Student: This site sets a mixed chemical problem. Its exposed strand offers backbone groups that want hydrogen-bonding partners, greasy side chains lie beside acidic ones, and an arginine waits nearby. The target is quinol monooxygenase YgiN, and the binder is an 88-residue minibinder. Here are the two sequences.
Target sequence: MSRPYKFIITIELRLETRDEILARAPEVQAATRAEPGCLAYDFFTCTNDPDRLVFVESWKDEAAHAFHMEQDHTKRFIAFHEQFHRSLTFETINAEA
Starting binder sequence: SPPRLHVDYNDDGTVTIVVENMDLDRFDRSLANMPPRDARELKRLARKLGARLSADDEGVRFDVPAGVDAADLRRFIQLNVGVVVHAP

Predicted complex (target, then binder):
Amino acid sequence: MSRPYKFIITIELRLETRDEILARAPEVQAATRAEPGCLAYDFFTCTNDPDRLVFVESWKDEAAHAFHMEQDHTKRFIAFHEQFHRSLTFETINAEA
Amino acid sequence: SPPRLHVDYNDDGTVTIVVENMDLDRFDRSLANMPPRDARELKRLARKLGARLSADDEGVRFDVPAGVDAADLRRFIQLNVGVVVHAP
């Protein structure tokens, strides 16, 4: 059995739009968590940096993540928040059994 | 090291995309080992955007000029980082 595809996305915001982005999170989280193959879909804020968001995602495999990236709820959410990015870092992490 | 994608949305409107732990020789081998359709799509997106490819000690870098939307190129790289960086 392959190991989950897990990664961290760290976003630094340019425009102090954290609260607007987080207001949209429950809807996209509910839709995403209902996708077959979504194992975790969690958003985090930094306690001492209001312009940093961290998304932690875990998917059954890379194909499940690719399917997620094609969904309308994903595209709308990304189109909304990407306009406020100063930077984005994507890094995969190895899942240990 | 696992692949790391870093994107800067610069103040002048340009976008810098870096694939860390990658050099040009490894990148060229990865393109040669990609399905030809995927290699063509990467080249098509980069050409459409006027993106410049280079490499240094940080990794393989795409410089996207201001005034164009880098989102499709960034998403394509993000989805294919494992293929690119894990090829031979």
Which target residues matter, and how do we know what a mutation does?

Tutor: On the target, the strand runs from Arg86 to Thr92, with Phe90 and Leu88 as its greasy members. Glu62, Met69, Ile78 and Glu82 lie on helices, and Arg14 is in a loop. Nobody has measured binding here: the structures and the outcomes alike come from a structure prediction model. The binder's first strand lies along the target strand, and its third helix covers the neighboring surface.

Student: Start with p.Asp8Glu, on the binder's first strand. Asp8 only grazes the target's Arg86 and Ser87. If we make this mutation, do we lose affinity?

Tutor: No, predicted affinity is kept, and the parent sequence stays as it is. Glu8 grazes the same two residues. Presumably this is because both side chains are acidic and differ only in length.

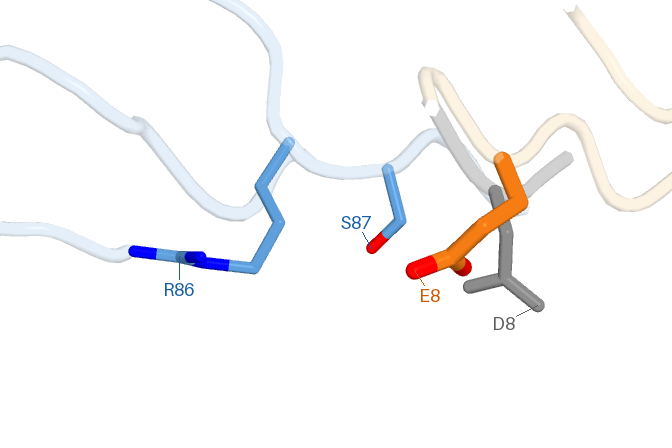
Close-up of p.Asp8Glu near the target's Arg86 and Ser87, with the old side chain gray, the new one orange and the target's residues blue. Dashes in these pictures mark polar contacts in a single prediction; the description keeps to bonds found in a majority of the models.

Student: Next is p.Asp11Tyr, in the loop after that strand. Asp11 forms a salt bridge with the target's Arg14. Does the mutation impair binding of this binder to the target?

Tutor: Yes, binding is predicted to be badly impaired, so Asp11 stays. The model finds no placement it trusts for Tyr11. A likely reason is that tyrosine has no negative charge to offer Arg14.

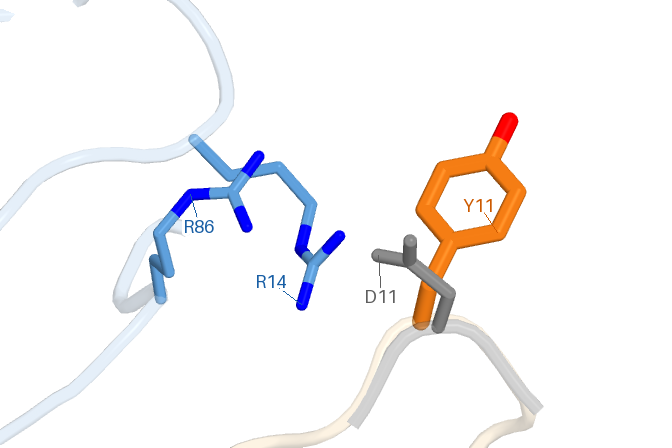
Close-up of p.Asp11Tyr, laid onto the earlier design's pose, with the target's Arg14 and Arg86.

Student: The next trial pairs p.Leu5His with p.Leu79Phe. Leu5, on the first strand, rests against Phe90 and pairs with it backbone to backbone. Leu79, on the third helix, skims His65, Ala66 and Met69. Is the pair deleterious to binding of the target?

Tutor: Yes, deleterious by prediction, and neither mutation is kept. The model cannot place the new side chains with confidence. Histidine is more polar than leucine, which may suit Phe90 poorly, but the trial cannot divide the blame between the two positions.

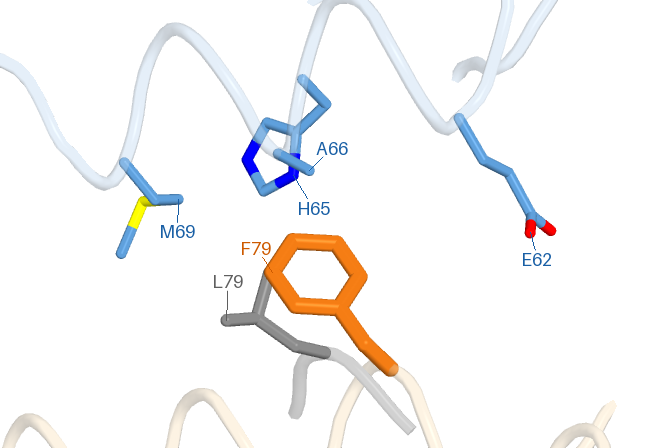
Close-up of p.Leu79Phe, with the target's Glu62, His65, Ala66 and Met69.

Student: Then take position 5 alone, with p.Leu5Glu. The parent still has Leu5 against Phe90. True or false: relative to the parent sequence, this mutation would favor binding to the target?

Tutor: False; it is predicted to disfavor binding strongly, and Leu5 remains. No reliable pose emerges for Glu5. The probable cause is a charged side chain put where a greasy one met an aromatic ring.

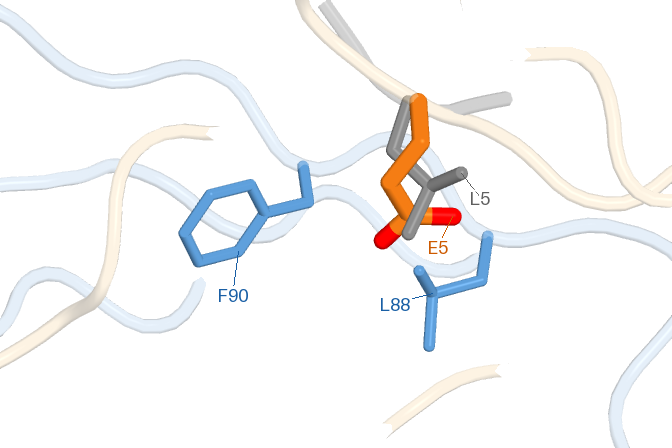
Close-up of p.Leu5Glu, laid onto the earlier design's pose, with the target's Leu88 and Phe90.

Student: Now p.Leu5Pro, which is uncharged. It replaces the same Leu5, with its packing and backbone pairing to Phe90. Evaluate it: better binder, worse binder, or equivalent?

Tutor: A much worse binder, according to the model, so Leu5 stays again. Pro5 has no dependable placement either. Proline lacks the backbone N-H that other residues have, so it probably fits badly into a strand that pairs through its backbone.

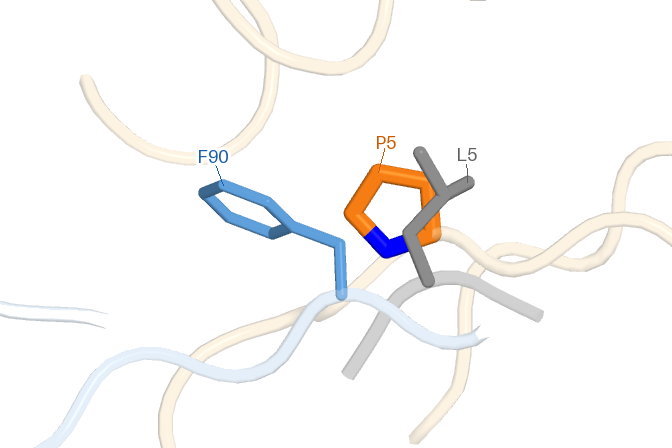
Close-up of p.Leu5Pro, laid onto the earlier design's pose, with the target's Phe90.

Student: Move to the loop before the strand, with p.Pro3Phe. Pro3 makes only slight contact with Phe90, Glu91 and Thr92. Does the variant gain or lose affinity for the target?

Tutor: It gains affinity, by prediction, and Phe3 joins the parent sequence. Phe3 now lies against Phe90 and Thr92, and its backbone hydrogen-bonds with Thr92. The larger aromatic surface plausibly helps, as does a backbone N-H that proline lacks.

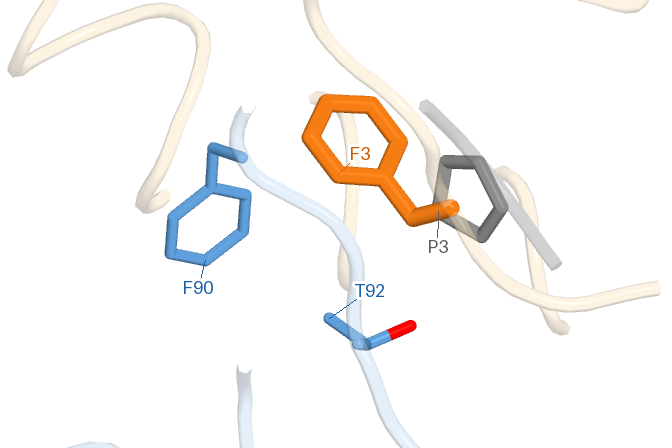
Close-up of p.Pro3Phe, with the target's Phe90 and Thr92.

Student: With Phe3 in place, try p.Ser1Glu together with p.Leu5Tyr. Ser1 skims Asn94, while Leu5 packs against Phe90 and pairs with its backbone. If we make both, do we lose affinity?

Tutor: No, modelled affinity is about the same, and the parent sequence is unchanged. Tyr5 keeps both of Leu5's interactions with Phe90, perhaps because it too is large and uncharged. Glu1 touches nothing lastingly. The pose shifts, though, and Phe3 loses its packing on Phe90 and Thr92.

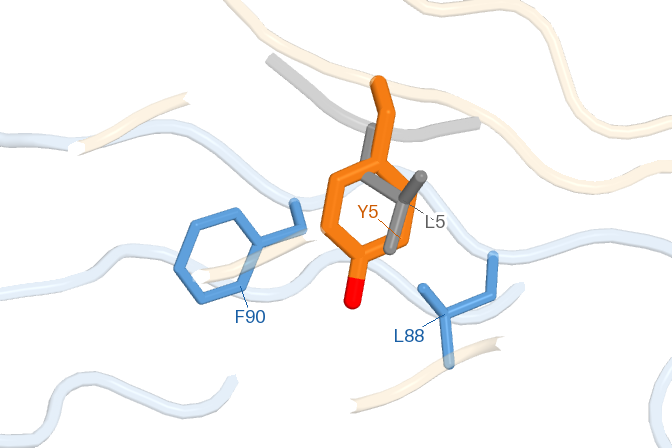
Close-up of p.Leu5Tyr, with the target's Leu88 and Phe90.

Student: On the third helix, consider p.Val81Arg. Val81 has no lasting contact with the target. Does the mutation impair binding?

Tutor: No; binding is predicted to be left intact, and Val81 stays for now. Arg81 reaches Tyr5 and Thr92 of the target and forms a salt bridge with Glu62. Why those added contacts bring no gain, the model doesn't show.

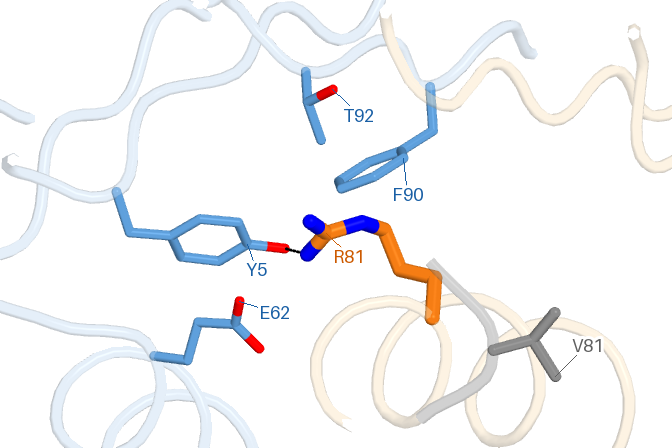
Close-up of p.Val81Arg, with the target's Tyr5, Glu62, Phe90 and Thr92.

Student: Back on the first strand, combine p.Arg4Asn with p.Asp8Glu. Arg4 lies against Thr89 and Glu91 and has a salt bridge with Glu91; Asp8 grazes Arg86 and Ser87. Is the pair deleterious to binding of the target?

Tutor: Yes, it is predicted to be deleterious, and neither is kept. Asn4 still touches Glu91 but loses Thr89 and the salt bridge, while Glu8 grazes what Asp8 did. Since p.Asp8Glu alone was neutral, suspicion falls on position 4, where asparagine is shorter and uncharged.

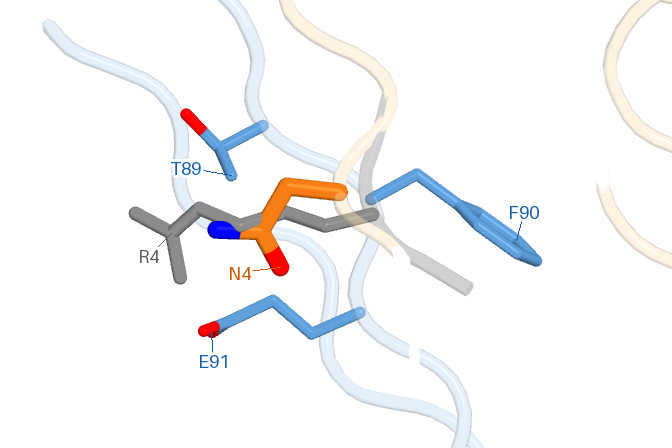
Close-up of p.Arg4Asn, with the target's Thr89, Phe90 and Glu91.

Student: Now the front loop again, with p.Pro2Glu and p.Phe3Asp together. Pro2 skims Glu91, Thr92 and Asn94. Phe3 packs on Phe90 and Thr92 and hydrogen-bonds to Thr92 through its backbone. True or false: relative to the parent sequence, this pair would favor binding to the target?

Tutor: False; the prediction is that it disfavors binding strongly, so both residues stay. Neither new side chain gets a trustworthy pose. Two added negative charges near Glu91 may repel it, though the trial can't tell us which one matters more.

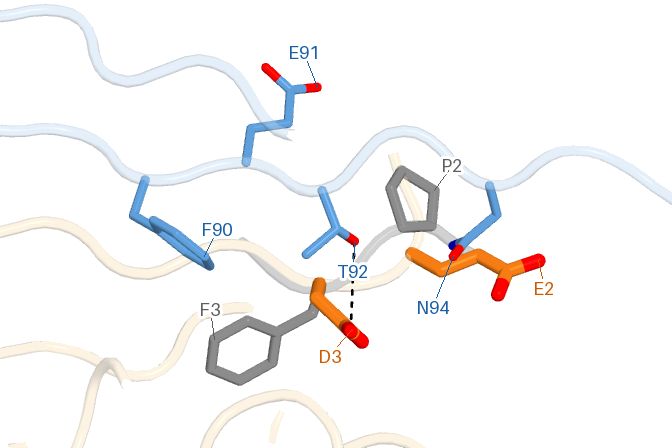
Close-up of p.Pro2Glu and p.Phe3Asp, with the target's Phe90, Glu91, Thr92 and Asn94.

Student: Try an aromatic at position 4, p.Arg4Tyr. Arg4 touches Thr89 and Glu91 and pairs its charge with Glu91. Evaluate it: better binder, worse binder, or equivalent?

Tutor: A worse binder, as modelled, and Arg4 is retained. Tyr4 still lies against both Thr89 and Glu91, but the salt bridge is gone. That suggests the positive charge was contributing.

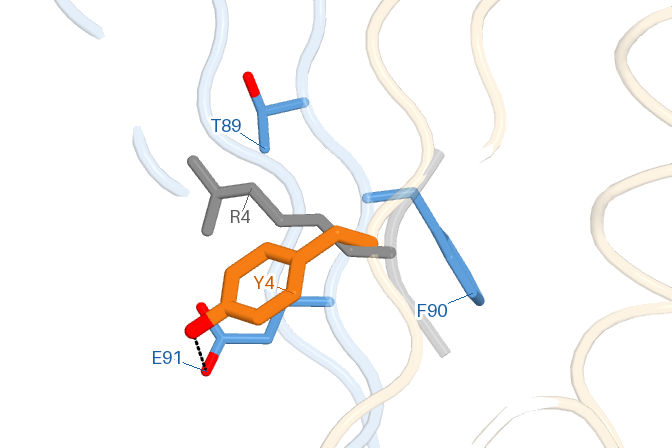
Close-up of p.Arg4Tyr, with the target's Thr89, Phe90 and Glu91.

Student: Next, p.Pro2Arg with p.Phe3Pro. Pro2 brushes Glu91, Thr92 and Asn94, and Phe3 has its packing on Phe90 and Thr92 plus its backbone bonds to Thr92. Does this variant gain or lose affinity for the target?

Tutor: It loses affinity, by prediction, and the parent sequence stands. Arg2 does form a salt bridge with Glu91, and its side chain hydrogen-bonds to the backbone of Thr92. Pro3, however, has no lasting contact, and losing Phe3's interactions may outweigh what Arg2 adds.

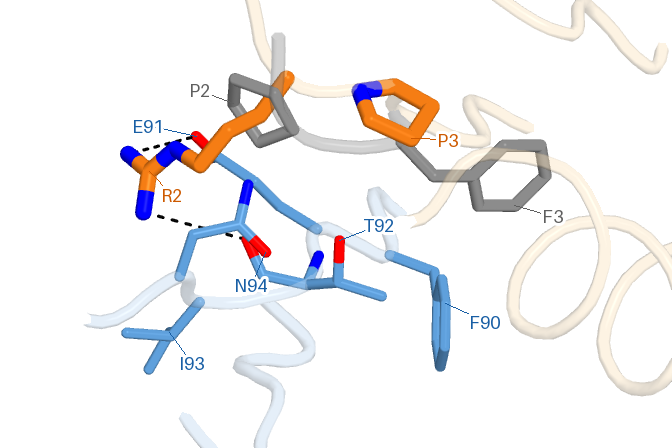
Close-up of p.Pro2Arg and p.Phe3Pro, with the target's Phe90, Glu91, Thr92, Ile93 and Asn94.

Student: What about p.His6Leu, on the first strand? His6 hydrogen-bonds to Thr89. If we make this mutation, do we lose affinity?

Tutor: Yes, predicted affinity falls, so His6 stays. Leu6 merely skims Leu88 and Thr89. Leucine's side chain cannot hydrogen-bond, which probably accounts for the loss.

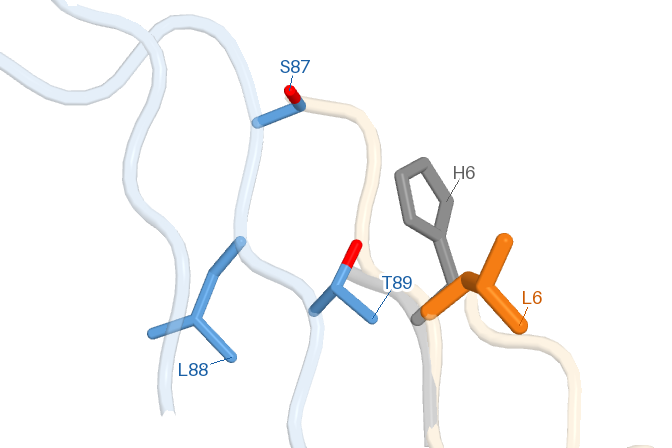
Close-up of p.His6Leu, with the target's Ser87, Leu88 and Thr89.

Student: Now p.Asp11Val together with p.Leu79Asp. Asp11 holds its salt bridge with Arg14, and Leu79 rests against Ala66. Does the pair impair binding of this binder to the target?

Tutor: Yes, binding is predicted to be severely impaired, and both mutations are dropped. Neither residue can be placed with confidence. Valine removes a charge that faced Arg14, and aspartate adds one where leucine met alanine; either could be at fault, or both.

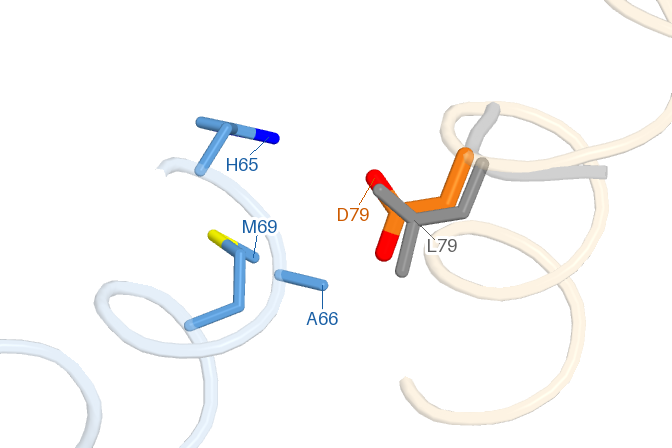
Close-up of p.Leu79Asp, laid onto the earlier design's pose, with the target's His65, Ala66 and Met69.

Student: Another pair: p.Tyr9Trp and p.Val81Arg. Tyr9 packs on Glu82, His85, Arg86 and Ser87, hydrogen-bonds to Glu82, and uses its backbone to bond with Arg14 and Arg86. Val81 has no lasting contact. Is the pair deleterious to binding of the target?

Tutor: No; it is predicted to be strongly advantageous, and both mutations enter the parent sequence. Trp9 keeps the backbone bonds, gives up Glu82 and adds Leu88. Arg81 now rests against Phe7 and Phe90. The pose shifts: Phe3 loses its contacts, while Val84 meets Phe90. Tryptophan's larger aromatic surface may help, but it was never tried alone. Arg81 alone was neutral.

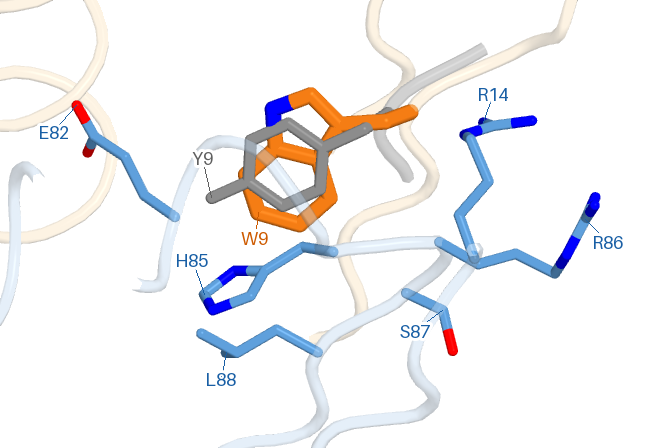
Close-up of p.Tyr9Trp, with the target's Arg14, Glu82, His85, Arg86, Ser87 and Leu88.

Student: From this new parent, take p.Val7Ile. Val7, mid-strand, pairs backbone to backbone with Leu88. True or false: relative to the parent sequence, it would favor binding to the target?

Tutor: False; binding is predicted to be essentially unaffected, and Val7 stays. Ile7 keeps the pairing and adds packing on Leu88. The two side chains are both greasy and close in size, which likely explains the small effect.

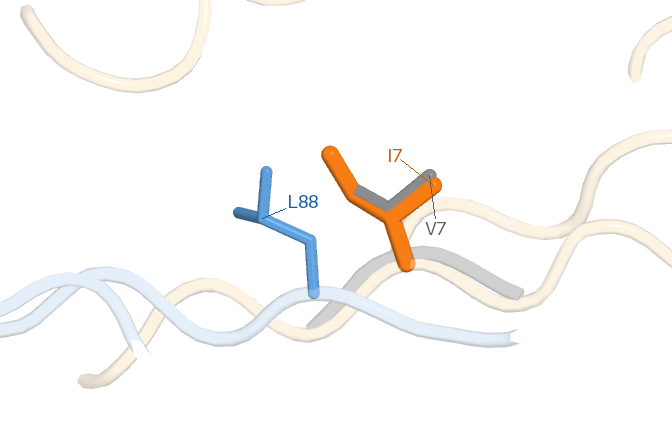
Close-up of p.Val7Ile, with the target's Leu88.

Student: Away from the interface, p.Ala32Gly sits on the first helix, where Ala32 touches nothing on the target. Evaluate it: better binder, worse binder, or equivalent?

Tutor: A better binder, the model predicts, and Gly32 is carried forward. Gly32 doesn't touch the target either, and the binder's His86 even loses its packing on Glu62. The contacts offer no explanation for the gain.

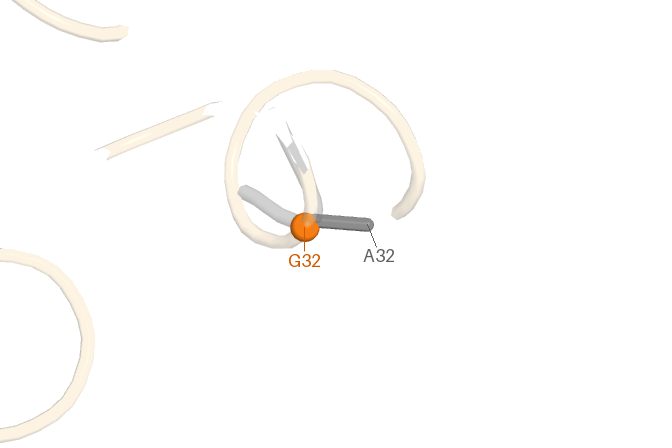
Close-up of p.Ala32Gly, where no target residue is close enough to be drawn.

Student: Then p.Arg74Met, on the third helix. Arg74 packs on Ile78 and forms a salt bridge with Glu82. Does the variant gain or lose affinity for the target?

Tutor: It loses affinity, by prediction, so Arg74 remains. Met74 lies against both Ile78 and Glu82, but it is uncharged and the salt bridge disappears. That loss is the likeliest reason.

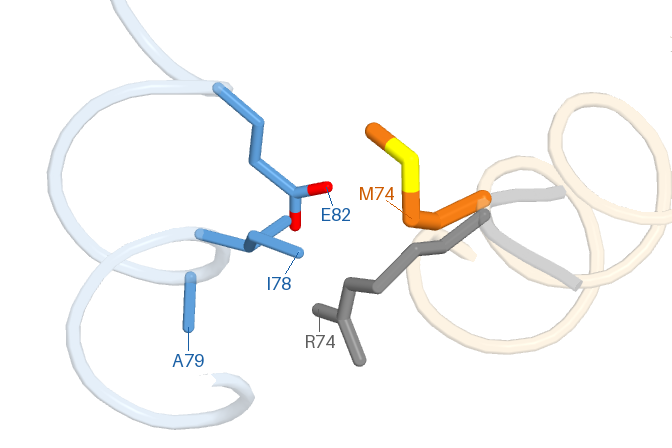
Close-up of p.Arg74Met, with the target's Ile78, Ala79 and Glu82.

Student: And p.Val84Met, further along that helix? Val84 rests against Phe90. If we make it, do we lose affinity?

Tutor: Yes, predicted affinity falls, and Val84 stays. Met84 still packs on Phe90, so the listed contacts don't explain the drop.

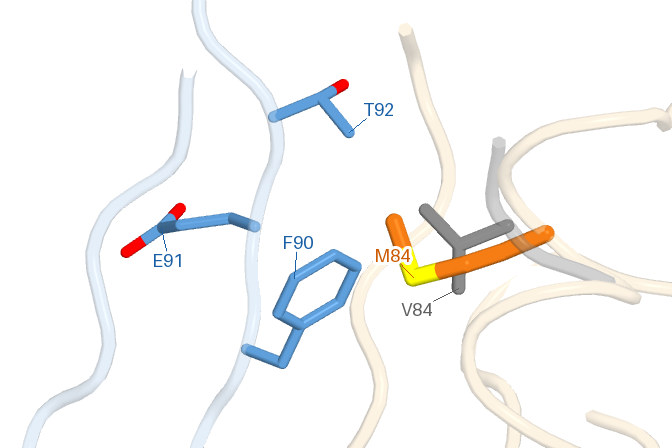
Close-up of p.Val84Met, with the target's Phe90, Glu91 and Thr92.

Student: So which sequence is the overall best?

Tutor: The parent sequence as it stood after p.Ala32Gly. It carries Phe3, Trp9, Gly32 and Arg81, and is predicted to bind far better than the starting design.
Final binder sequence: SPFRLHVDWNDDGTVTIVVENMDLDRFDRSLGNMPPRDARELKRLARKLGARLSADDEGVRFDVPAGVDAADLRRFIQLNRGVVVHAP

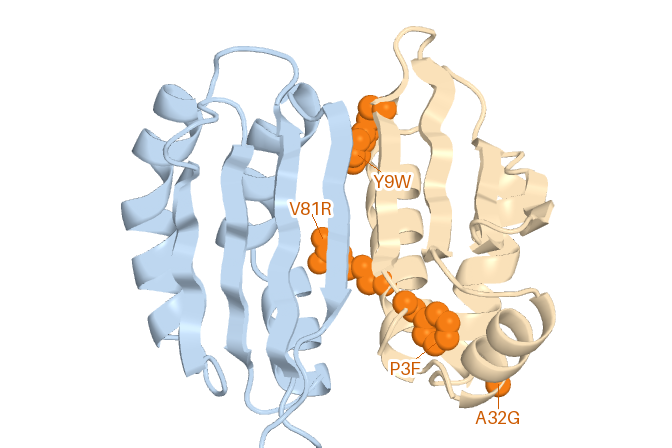
The whole final complex, with the target pale blue, the binder pale orange, and the side chains that differ from the start shown as orange spheres.

Student: What, then, does this target want from a binder?

Tutor: The predictions favor a strand that pairs with the target's backbone at Arg86, Leu88 and Phe90, through binder positions 9, 7 and 5. Position 5 wants a large, uncharged side chain: leucine serves, tyrosine seems tolerated, and glutamate and proline are to be avoided. Position 7 accepts valine or isoleucine. Position 9 favors a broad aromatic, though tryptophan's credit is shared with Arg81.

Charges should answer charges. Keep an acid at position 11 for Arg14 and an arginine at 74 for Glu82. Arginine is also favored at 4, near Glu91, though the final model lists only packing there, so its charge may matter less than it first seemed. Histidine at 6 is preferred to leucine.

Hold some lessons loosely. Phe3 helped when introduced, yet its contacts are absent from the final pose. Position 79 changed only in pairs, both of which did worse, so leucine is the cautious choice. Valine beats methionine at 84, and glycine helps at 32, for reasons the contacts don't reveal.